# Antibody replacements at the QslA interface

The target is QslA, a Pseudomonas antiactivator of the quorum-sensing regulator LasR. The site combines an N-terminal loop, running from Glu3 to Ala15, with a helical surface where charged residues such as Lys29, Arg33, Glu36 and Glu40 sit among hydrophobic ones such as Val32 and Leu39.

Target sequence: MYEYVSVPSAEGSPAIRTPWGDKYAPVIKDGVRCAETWLEGSSLPLWWALSHNRKCHRPGDYQEAFEAGFLLRLQQTLIIRREAVFPINQLRCLSL

Starting antibody Fv: VH: DVQLQESGPSLVKPSQTLSLTCSVTGDSVTRRRWSWIRKFPGNRLEYMGYVSRSGRAFYNPSLKSRISITRDTSKNQYYLDLNSVTTEDTATYYCANRWLDYWGQGTLVTVSA VL: DIVLTQSPATLSVTPGNSVSLSCRASQSIYDYLHWYQQKSHESPRLLIKYANELESGIPSRFSGSGSGTDFTLSINSVETEDFGMYFCQQGFEWPATFGGGTKLEIK

A model of the two together, with the target as the first chain:
Amino acid sequence: MYEYVSVPSAEGSPAIRTPWGDKYAPVIKDGVRCAETWLEGSSLPLWWALSHNRKCHRPGDYQEAFEAGFLLRLQQTLIIRREAVFPINQLRCLSL
Amino acid sequence: DVQLQESGPSLVKPSQTLSLTCSVTGDSVTRRRWSWIRKFPGNRLEYMGYVSRSGRAFYNPSLKSRISITRDTSKNQYYLDLNSVTTEDTATYYCANRWLDYWGQGTLVTVSA
Amino acid sequence: DIVLTQSPATLSVTPGNSVSLSCRASQSIYDYLHWYQQKSHESPRLLIKYANELESGIPSRFSGSGSGTDFTLSINSVETEDFGMYFCQQGFEWPATFGGGTKLEIK
């Protein structure tokens, strides 16, 4: 049985399991931290922050694991923002 | 250089609401996530909750029905309200950012009749 | 909630000697473990983040190691200013939780 690395919980979203094993844990962490840095006011465009920073890792699975950490952290943040905008029903229809 | 300062009463009676203010300087209250932590007598620390960048708050389940964390962007402040306090809520209360690398000086709040 | 168990509860050391403080998690928290120091009448201070990353401005005699469930804070050549409380904190699962602390005191 393989033990897969999880991205930590954030913003009301639970931890998210990835398809990568323990050797990718540092790279996934780097992705998560890079996303947090961007969210705290990076001046870089989002696509550049992701594509530029992933190049510090080996092509293939390592870069993909970095991307997973980065994008899953952003997804956790977006889900919270959607949940705050969608108080179940009414506000979603009105704000969108 | 972010700075945090707690303010509020040092004495609260049982069953009342404990209300504290954290004043943030050196950063916008909307740019980061901001926390309340308390330290009980006997050196036990508890992460009470935080307010996210969107303004939504997240609470320790042990406090869920009693705690409210809010912010005021125009004053660059965020707040703790803890309802229905008992003597077990006597602690030093700290404001901090979500990652706990910036801390206020702490304020002792005693709950007694 | 993830329980962090710190040991020993109290550690007496002569300045100049080295010490290690233990923190154990009730489930894997990968590298999401942070260490804080709190001296009397002061606020907690971040020492080590993500198990082994020294915070800016912290003396290099502090170091951290471990991953998963077993973590260690090491202090090489303890100085008189190092005495106080040490706490670990996990940032993997909400709510964030702290260990019970280790008091480092002069022998």
């Amino acid at each position: 049985m393989y033990e897969y690395v999880s991205v930590p919980s954030a913003e009301g979203s639970p931890a998210i399991r990835t398809p990568w094993g323990d050797k990718y844990a540092p790279v996934i962490k780097d992705g998560v931290r890079c996303a947090e840095t961007w969210l705290e006011g990076s001046s870089l465009p989002l696509w550049w922050a992701l594509s530029h920073n992933r190049k510090c890792h080996r092509p293939g699975d390592y870069q993909e694991a970095f991307e997973a950490g980065f994008l899953l952290r952003l997804q956790q943040t977006l889900i919270i923002r959607r949940e705050a905008v969608f108080p179940i029903n009414q506000l979603r229809c009105l704000s969108l | 250089d972010v700075q945090l300062q707690e303010s509020g009463p040092s004495l609260v009676k049982p069953s009342q609401t404990l209300s504290l203010t954290c004043s943030v300087t050196g950063d916008s209250v909307t740019r980061r996530r901001w926390s309340w932590i308390r330290k009980f007598p006997g050196n036990r620390l508890e992460y009470m909750g935080y307010v996210s960048r969107s303004g939504r708050a997240f609470y320790n389940p042990s406090l869920k029905s009693r705690i409210s964390i809010t912010r005021d962007t125009s004053k660059n402040q965020y707040y703790l309200d803890l309802n229905s306090v008992t003597t077990e809520d006597t602690a030093t209360y700290y404001c901090a950012n979500r990652w706990l690398d910036y801390w206020g000086q702490g304020t002792l709040v005693t709950v007694s009749a | 909630d993830i329980v962090l168990t710190q040991s020993p509860a109290t550690l007496s050391v002569t300045p100049g000697n080295s010490v290690s403080l233990s923190c154990r998690a009730s489930q894997s928290i990968y590298d999401y473990l942070h260490w804080y120091q709190q001296k009397s009448h002061e606020s907690p201070r971040l020492l080590i983040k993500y198990a082994n990353e020294l915070e800016s401005g912290i003396p290099s005699r502090f170091s951290g190691s471990g991953s998963g469930t077993d973590f260690t804070l090491s202090i090489n050549s303890v100085e008189t200013e190092d005495f106080g409380m040490y706490f670990c904190q996990q940032g993997f699962e909400w709510p964030a939780t702290f260990g019970g602390g280790t008091k480092l005191e002069i022998k």

All structures and binding effects here are computational predictions, with no experimental measurements behind them. Antibody residues carry HC or LC for heavy or light chain and are numbered sequentially along each chain; residues without a prefix belong to the target. Each design is compared with the parent sequence, meaning the best one so far.

## HC R53H and LC F92E

HC Arg53 in CDR-H2 rests against Leu39. LC Phe92 in CDR-L3 contacts Ser6, Pro8 and Ala15, while its backbone hydrogen-bonds to Ser9. The calculation strongly disfavors the pair, and no reliable binding arrangement emerges. Putting a carboxylate against proline and alanine is a plausible cost, though the histidine may also contribute.

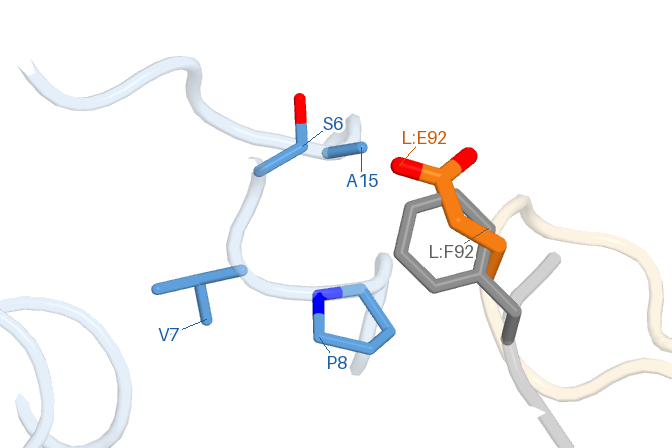
LC F92E is shown with target Ser6, Pro8 and Ala15, with the old side chain gray, the new one orange and target residues blue. Only one of the repeated predictions is pictured each time, with dashes for its possible hydrogen bonds; only those that persist from model to model count as bonds in the text.

## LC Y32W

LC Tyr32 in CDR-L1 lies against Pro8 and Lys29. Tryptophan gives a predicted loss, with the antibody's placement left uncertain. The larger ring may be hard to accommodate among these neighbors, but there are no dependable contacts to confirm that.

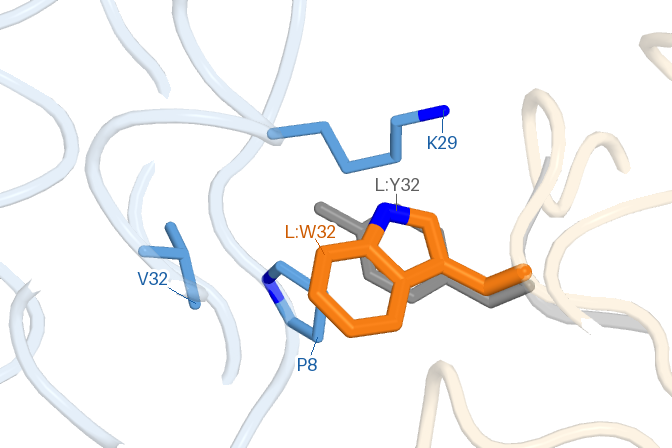
LC Y32W is shown near target Pro8, Lys29 and Val32.

## HC R56H

HC Arg56 in CDR-H2 has no persistent contact with the target. The modelled interaction gets much weaker with histidine, and the complex is poorly defined. Direct contacts do not explain this; loop shape or long-range attraction to acidic residues might be involved.

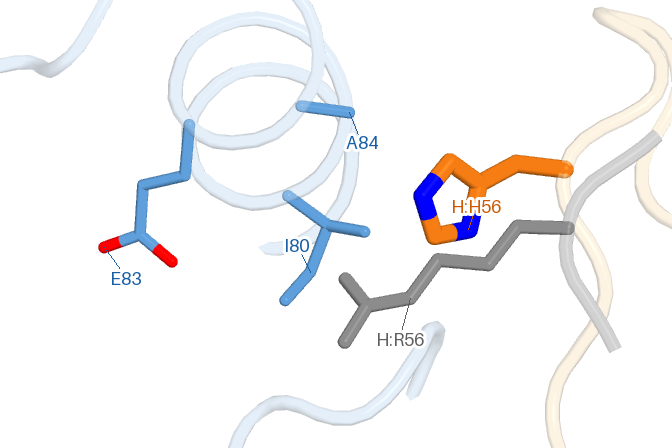
HC R56H is shown with target Ile80, Glu83 and Ala84.

## LC Y32V/Y50E

LC Tyr32 covers Pro8 and Lys29, and LC Tyr50 in CDR-L2 lies along Lys29 and Arg33. Replacing both brings a large predicted loss and no trustworthy model of the complex. Aromatic rings suit the long stems of lysine and arginine, and a potentially complementary glutamate apparently cannot make up for removing both rings.

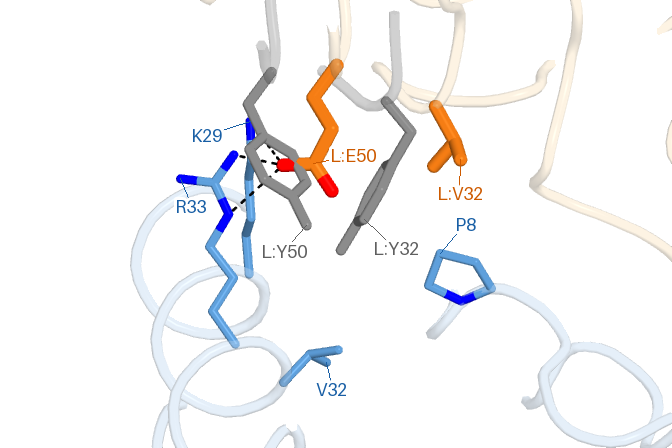
LC Y32V/Y50E is shown with target Pro8, Lys29, Val32 and Arg33.

## HC S52A

HC Ser52 in CDR-H2 only grazes Glu11. The modelled interaction is essentially unchanged with alanine, which makes the same marginal contact. The hydroxyl seems to contribute little, and the parent sequence keeps serine.

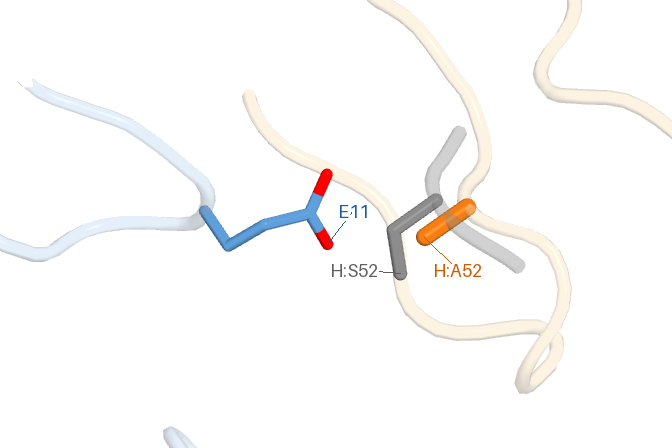
HC S52A is shown beside target Glu11.

## LC Y30F/D31V

In CDR-L1, LC Tyr30 touches Val5 and hydrogen-bonds to the backbone of Tyr4 and Ser6, while LC Asp31 forms a salt bridge with Lys29. This design is favored by the calculation and becomes the parent sequence.

LC Phe30 now lies along the stretch from Glu3 to Ser6, and LC Val31 rests against Lys29. Elsewhere, HC Trp99 loses its hydrogen bond to Glu40, and LC Glu53 sits near the like-charged Asp30. Nonpolar contact probably outweighs these costs, since exposed polar bonds must compete with water. Neither replacement can be credited alone.

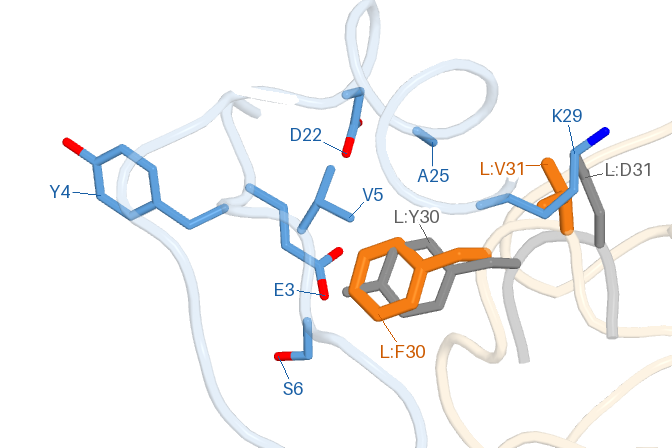
LC Y30F/D31V is shown with target Glu3, Tyr4, Val5, Ser6 and Lys29.

## LC Y32W with LC Phe30 and Val31

LC Tyr32 still contacts Pro8 and Lys29, now with different neighbors in its own loop. Tryptophan produces a predicted gain here and is carried forward.

The indole keeps both contacts and reaches Val32. HC Arg33 is no longer close to the like-charged Arg73, although HC Tyr50 loses its hydrogen bond to the Glu11 backbone and HC Phe58 leaves Gly12. Since the same replacement was disfavored earlier, the remodelled CDR-L1 probably lets the larger ring settle into place.

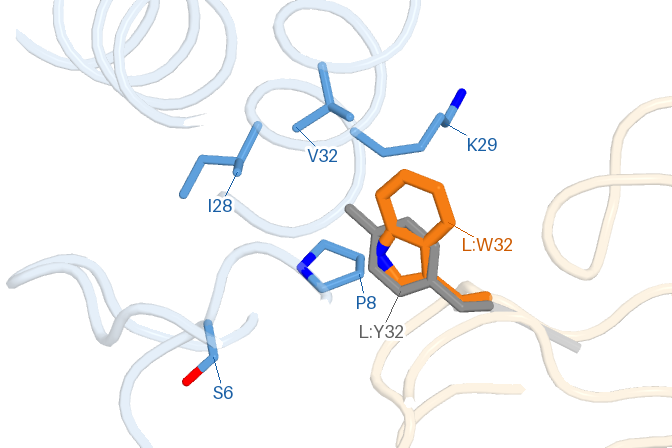
LC Y32W is shown with target Ser6, Pro8, Ile28, Lys29 and Val32.

## LC Y50I/G91L

LC Tyr50 lies along Lys29 and Arg33, and LC Gly91 in CDR-L3 just brushes Pro8. The pair is heavily disfavored by the calculation, which finds no convincing placement. Isoleucine lacks a flat face for those basic side chains, and leucine may crowd the space near Pro8. Either could be responsible.

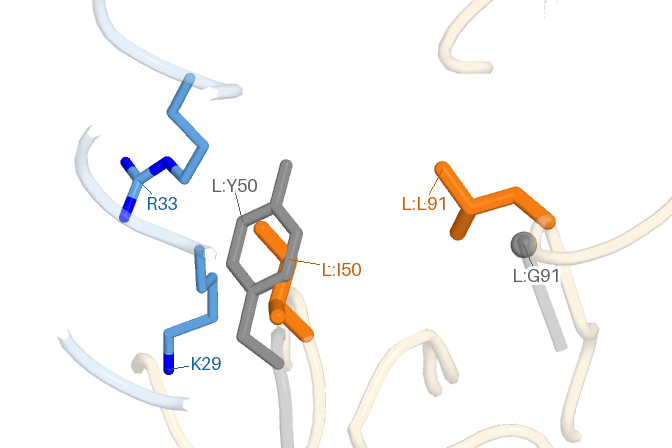
LC Y50I/G91L is shown with target Lys29 and Arg33.

## HC F58Y and LC F92Y

HC Phe58 in CDR-H2 contacts Glu11, and LC Phe92 sits against Ser6, Pro8 and Ala15. Adding a hydroxyl to each ring makes the modelled interaction much weaker.

HC Tyr58 hydrogen-bonds to the Glu11 backbone and touches Gly12, and HC Tyr50 gains contact with Glu11. LC Tyr92 hydrogen-bonds to Ser6 but loses Ala15. That loss, or the cost of stripping water from the hydroxyls, may outweigh the new bonds.

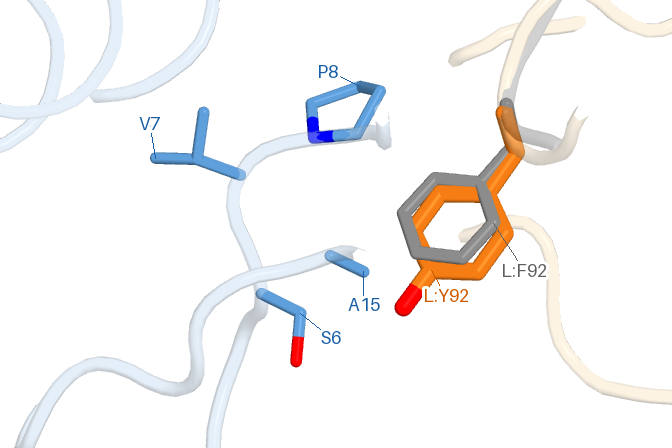
LC F92Y is shown with target Ser6, Val7, Pro8 and Ala15.

## LC F30E/F92H

Both rings hold the N-terminal loop, LC Phe30 along Glu3 to Ser6 and LC Phe92 at Ser6, Pro8 and Ala15. The result is a large predicted loss, with no well-defined complex. The more polar side chains probably cover this loop poorly, and glutamate could also repel Glu3.

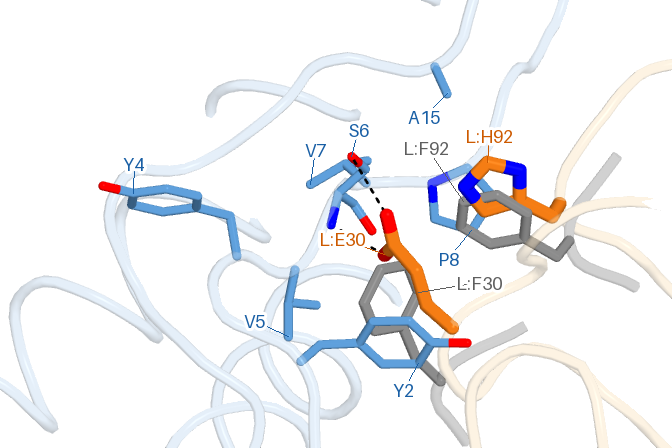
LC F30E/F92H is shown with target Tyr4, Val5, Ser6, Pro8 and Ala15.

## HC R33K and LC G91S

HC Arg33 in CDR-H1 forms salt bridges with Glu11 and Glu36, while LC Gly91 has only a glancing contact with Pro8. The modelled interaction gets stronger, and both replacements enter the parent sequence.

HC Lys33 preserves the salt bridges, LC Ser91 still hardly reaches Pro8, and HC Tyr50 gains contact with Glu11. Lysine may fit between the glutamates more easily, or serine may steady CDR-L3. Such similar contacts leave the cause unresolved.

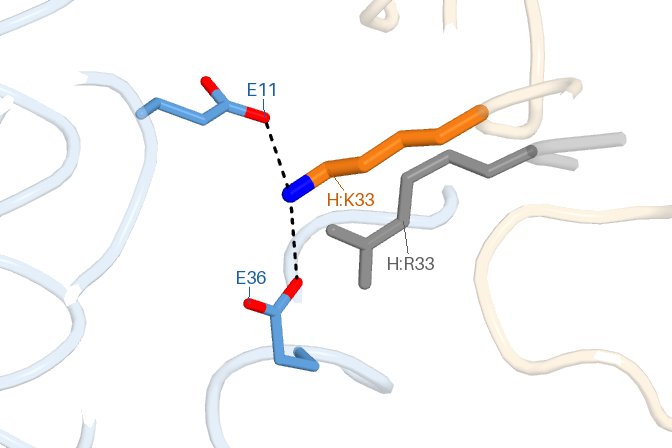
HC R33K is shown with target Glu11 and Glu36.

## HC F58W and LC F92I

HC Phe58 touches Glu11, and LC Phe92 spans Ser6, Pro8 and Ala15. A large predicted loss follows their replacement. HC Trp58 adds Gly12, but LC Ile92 loses Ser6 and Ala15, keeping Pro8 and the backbone bonds to Ser9. A shorter, branched side chain seems unable to cover the same surface, although the tryptophan may share the blame.

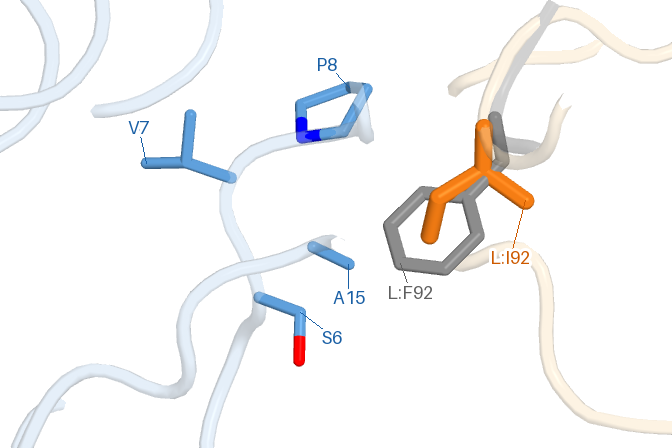
LC F92I is shown with target Ser6, Val7, Pro8 and Ala15.

## HC R32Q and LC V31S

In the current parent sequence, HC Arg32 in CDR-H1 forms a salt bridge with Glu40, and LC Val31 nestles against Ala25, Pro26 and Lys29. The calculation strongly disfavors this design and cannot place it reliably. Glutamine removes a charge pairing and serine reduces nonpolar contact, so both are plausible causes.

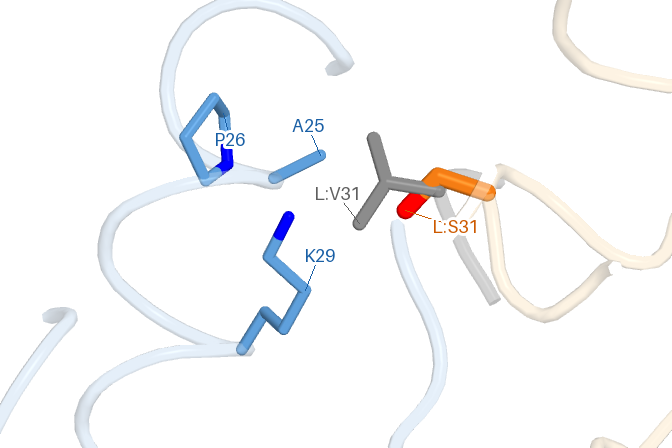
LC V31S is shown with target Ala25, Pro26 and Lys29.

## LC F92Y

LC Phe92 contacts Ser6, Pro8 and Ala15 and bonds to Ser9 through its backbone. With tyrosine as the only replacement, the modelled interaction gets weaker.

The Ala15 contact and those Ser9 bonds disappear. LC Trp94 also loses its backbone bond to Ser9, and LC Phe30 leaves Ser6. Both designs with LC Tyr92 lose Ala15, suggesting that the hydroxyl fits badly at this spot.

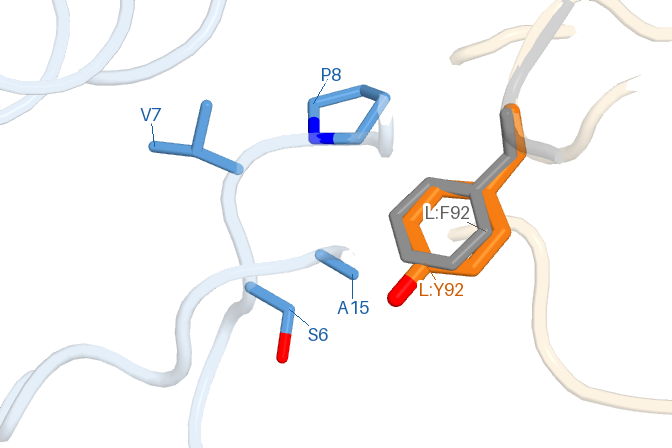
LC F92Y is shown near target Ser6, Val7, Pro8 and Ala15.

## HC S52R/F58L

HC Ser52 skims Glu11, while HC Phe58 lies against it. Together, the replacements are disfavored by the calculation.

HC Arg52 makes a salt bridge with Glu11, and HC Trp99 regains its hydrogen bond to Glu40. However, HC Leu58 only brushes Gly12, and HC Tyr50 also loses Glu11. That glutamate already pairs with HC Lys33, so another positive charge may be worth less than the aromatic cover given up.

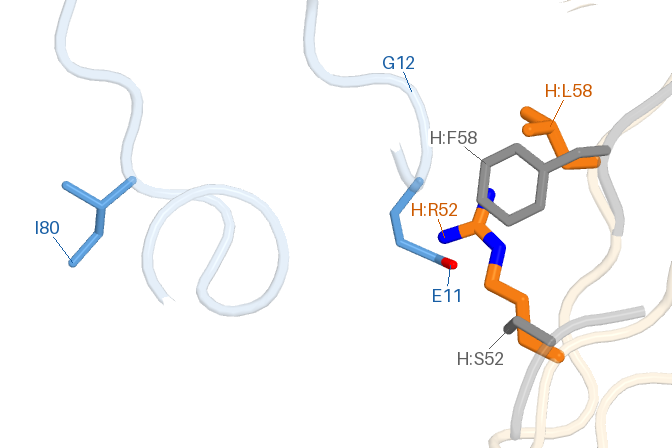
HC S52R/F58L is shown with target Glu11, Gly12 and Ile80.

## LC W32Y

LC Trp32 touches Pro8, Lys29 and Val32. Returning to tyrosine gives a predicted loss. The smaller ring misses Val32, and the contacts of HC Arg32 with Glu40 and HC Tyr50 with Glu11 also go. With this CDR-L1, the indole's reach appears to help seat the whole Fv.

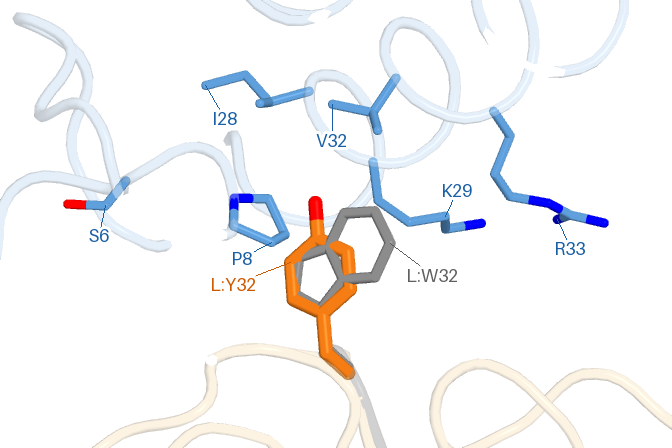
LC W32Y is shown with target Pro8, Lys29, Val32 and Arg33.

## HC R53K and LC S28Y

HC Arg53 rests against Leu39 and Glu40, and LC Ser28 in CDR-L1 scarcely meets Glu3. The modelled interaction becomes far weaker.

HC Lys53 still touches Glu40 and hydrogen-bonds to the Leu39 backbone. LC Tyr28 contacts Glu3 and hydrogen-bonds to Asp22. Meanwhile, HC Arg32 loses its Glu40 salt bridge, HC Tyr50 loses Glu11 and LC Phe30 loses Glu3. New contacts at the edges may pull the antibody away from better ones.

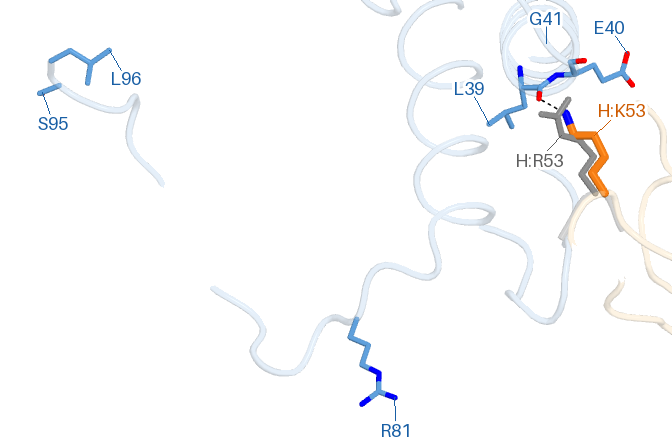
HC R53K is shown with target Leu39, Glu40 and Gly41.

## The resulting antibody

The best design carries HC R33K and LC Y30F/D31V/Y32W/G91S. It shows a large predicted gain over the starting antibody, and its interface is modelled with confidence.

Final sequence: VH: DVQLQESGPSLVKPSQTLSLTCSVTGDSVTRRKWSWIRKFPGNRLEYMGYVSRSGRAFYNPSLKSRISITRDTSKNQYYLDLNSVTTEDTATYYCANRWLDYWGQGTLVTVSA VL: DIVLTQSPATLSVTPGNSVSLSCRASQSIFVWLHWYQQKSHESPRLLIKYANELESGIPSRFSGSGSGTDFTLSINSVETEDFGMYFCQQSFEWPATFGGGTKLEIK

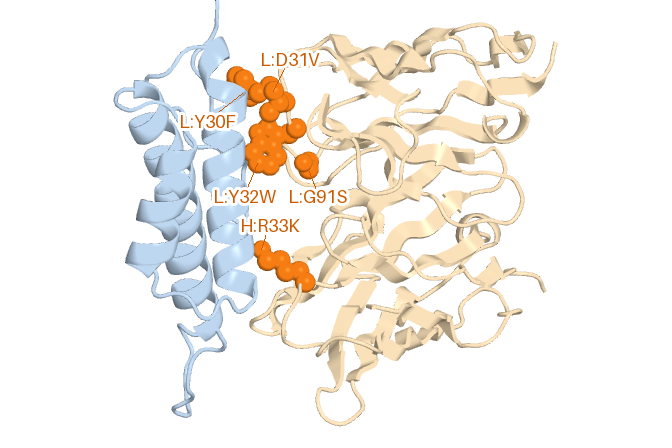
The whole complex is shown with the target pale blue, the antibody pale orange and side chains that differ from the start as orange spheres.

## What QslA wants from a binder

On the light chain, the predictions favor broad, mostly nonpolar contact: LC Phe30 along Glu3 to Ser6, LC Val31 against Ala25, Pro26 and Lys29, and, with those neighbors present, LC Trp32 across Pro8, Lys29 and Val32. They favor keeping LC Tyr50 against Lys29 and Arg33, and a small residue at LC 91. LC Phe92 covers Ser6, Pro8 and Ala15, with the CDR-L3 backbone bonded to Ser9. Every design replacing it is disfavored, though only tyrosine is tested alone.

On the heavy chain, the favored design answers acidic residues with positive charge: HC Lys33 for Glu11 and Glu36, and HC Arg32 for Glu40. HC Arg53 lies over Leu39 and Glu40, HC Tyr50 and HC Phe58 flank Glu11, and HC Trp99 contacts Glu36. HC Arg56 is also preferred over histidine, despite lacking a steady contact.

The predictions argue against making the rings on the N-terminal loop more polar, shrinking the aromatics around Lys29, or accepting a new hydrogen bond or salt bridge at the expense of established packing. Much of this evidence comes from paired replacements, so it supports the overall pattern more firmly than any single choice.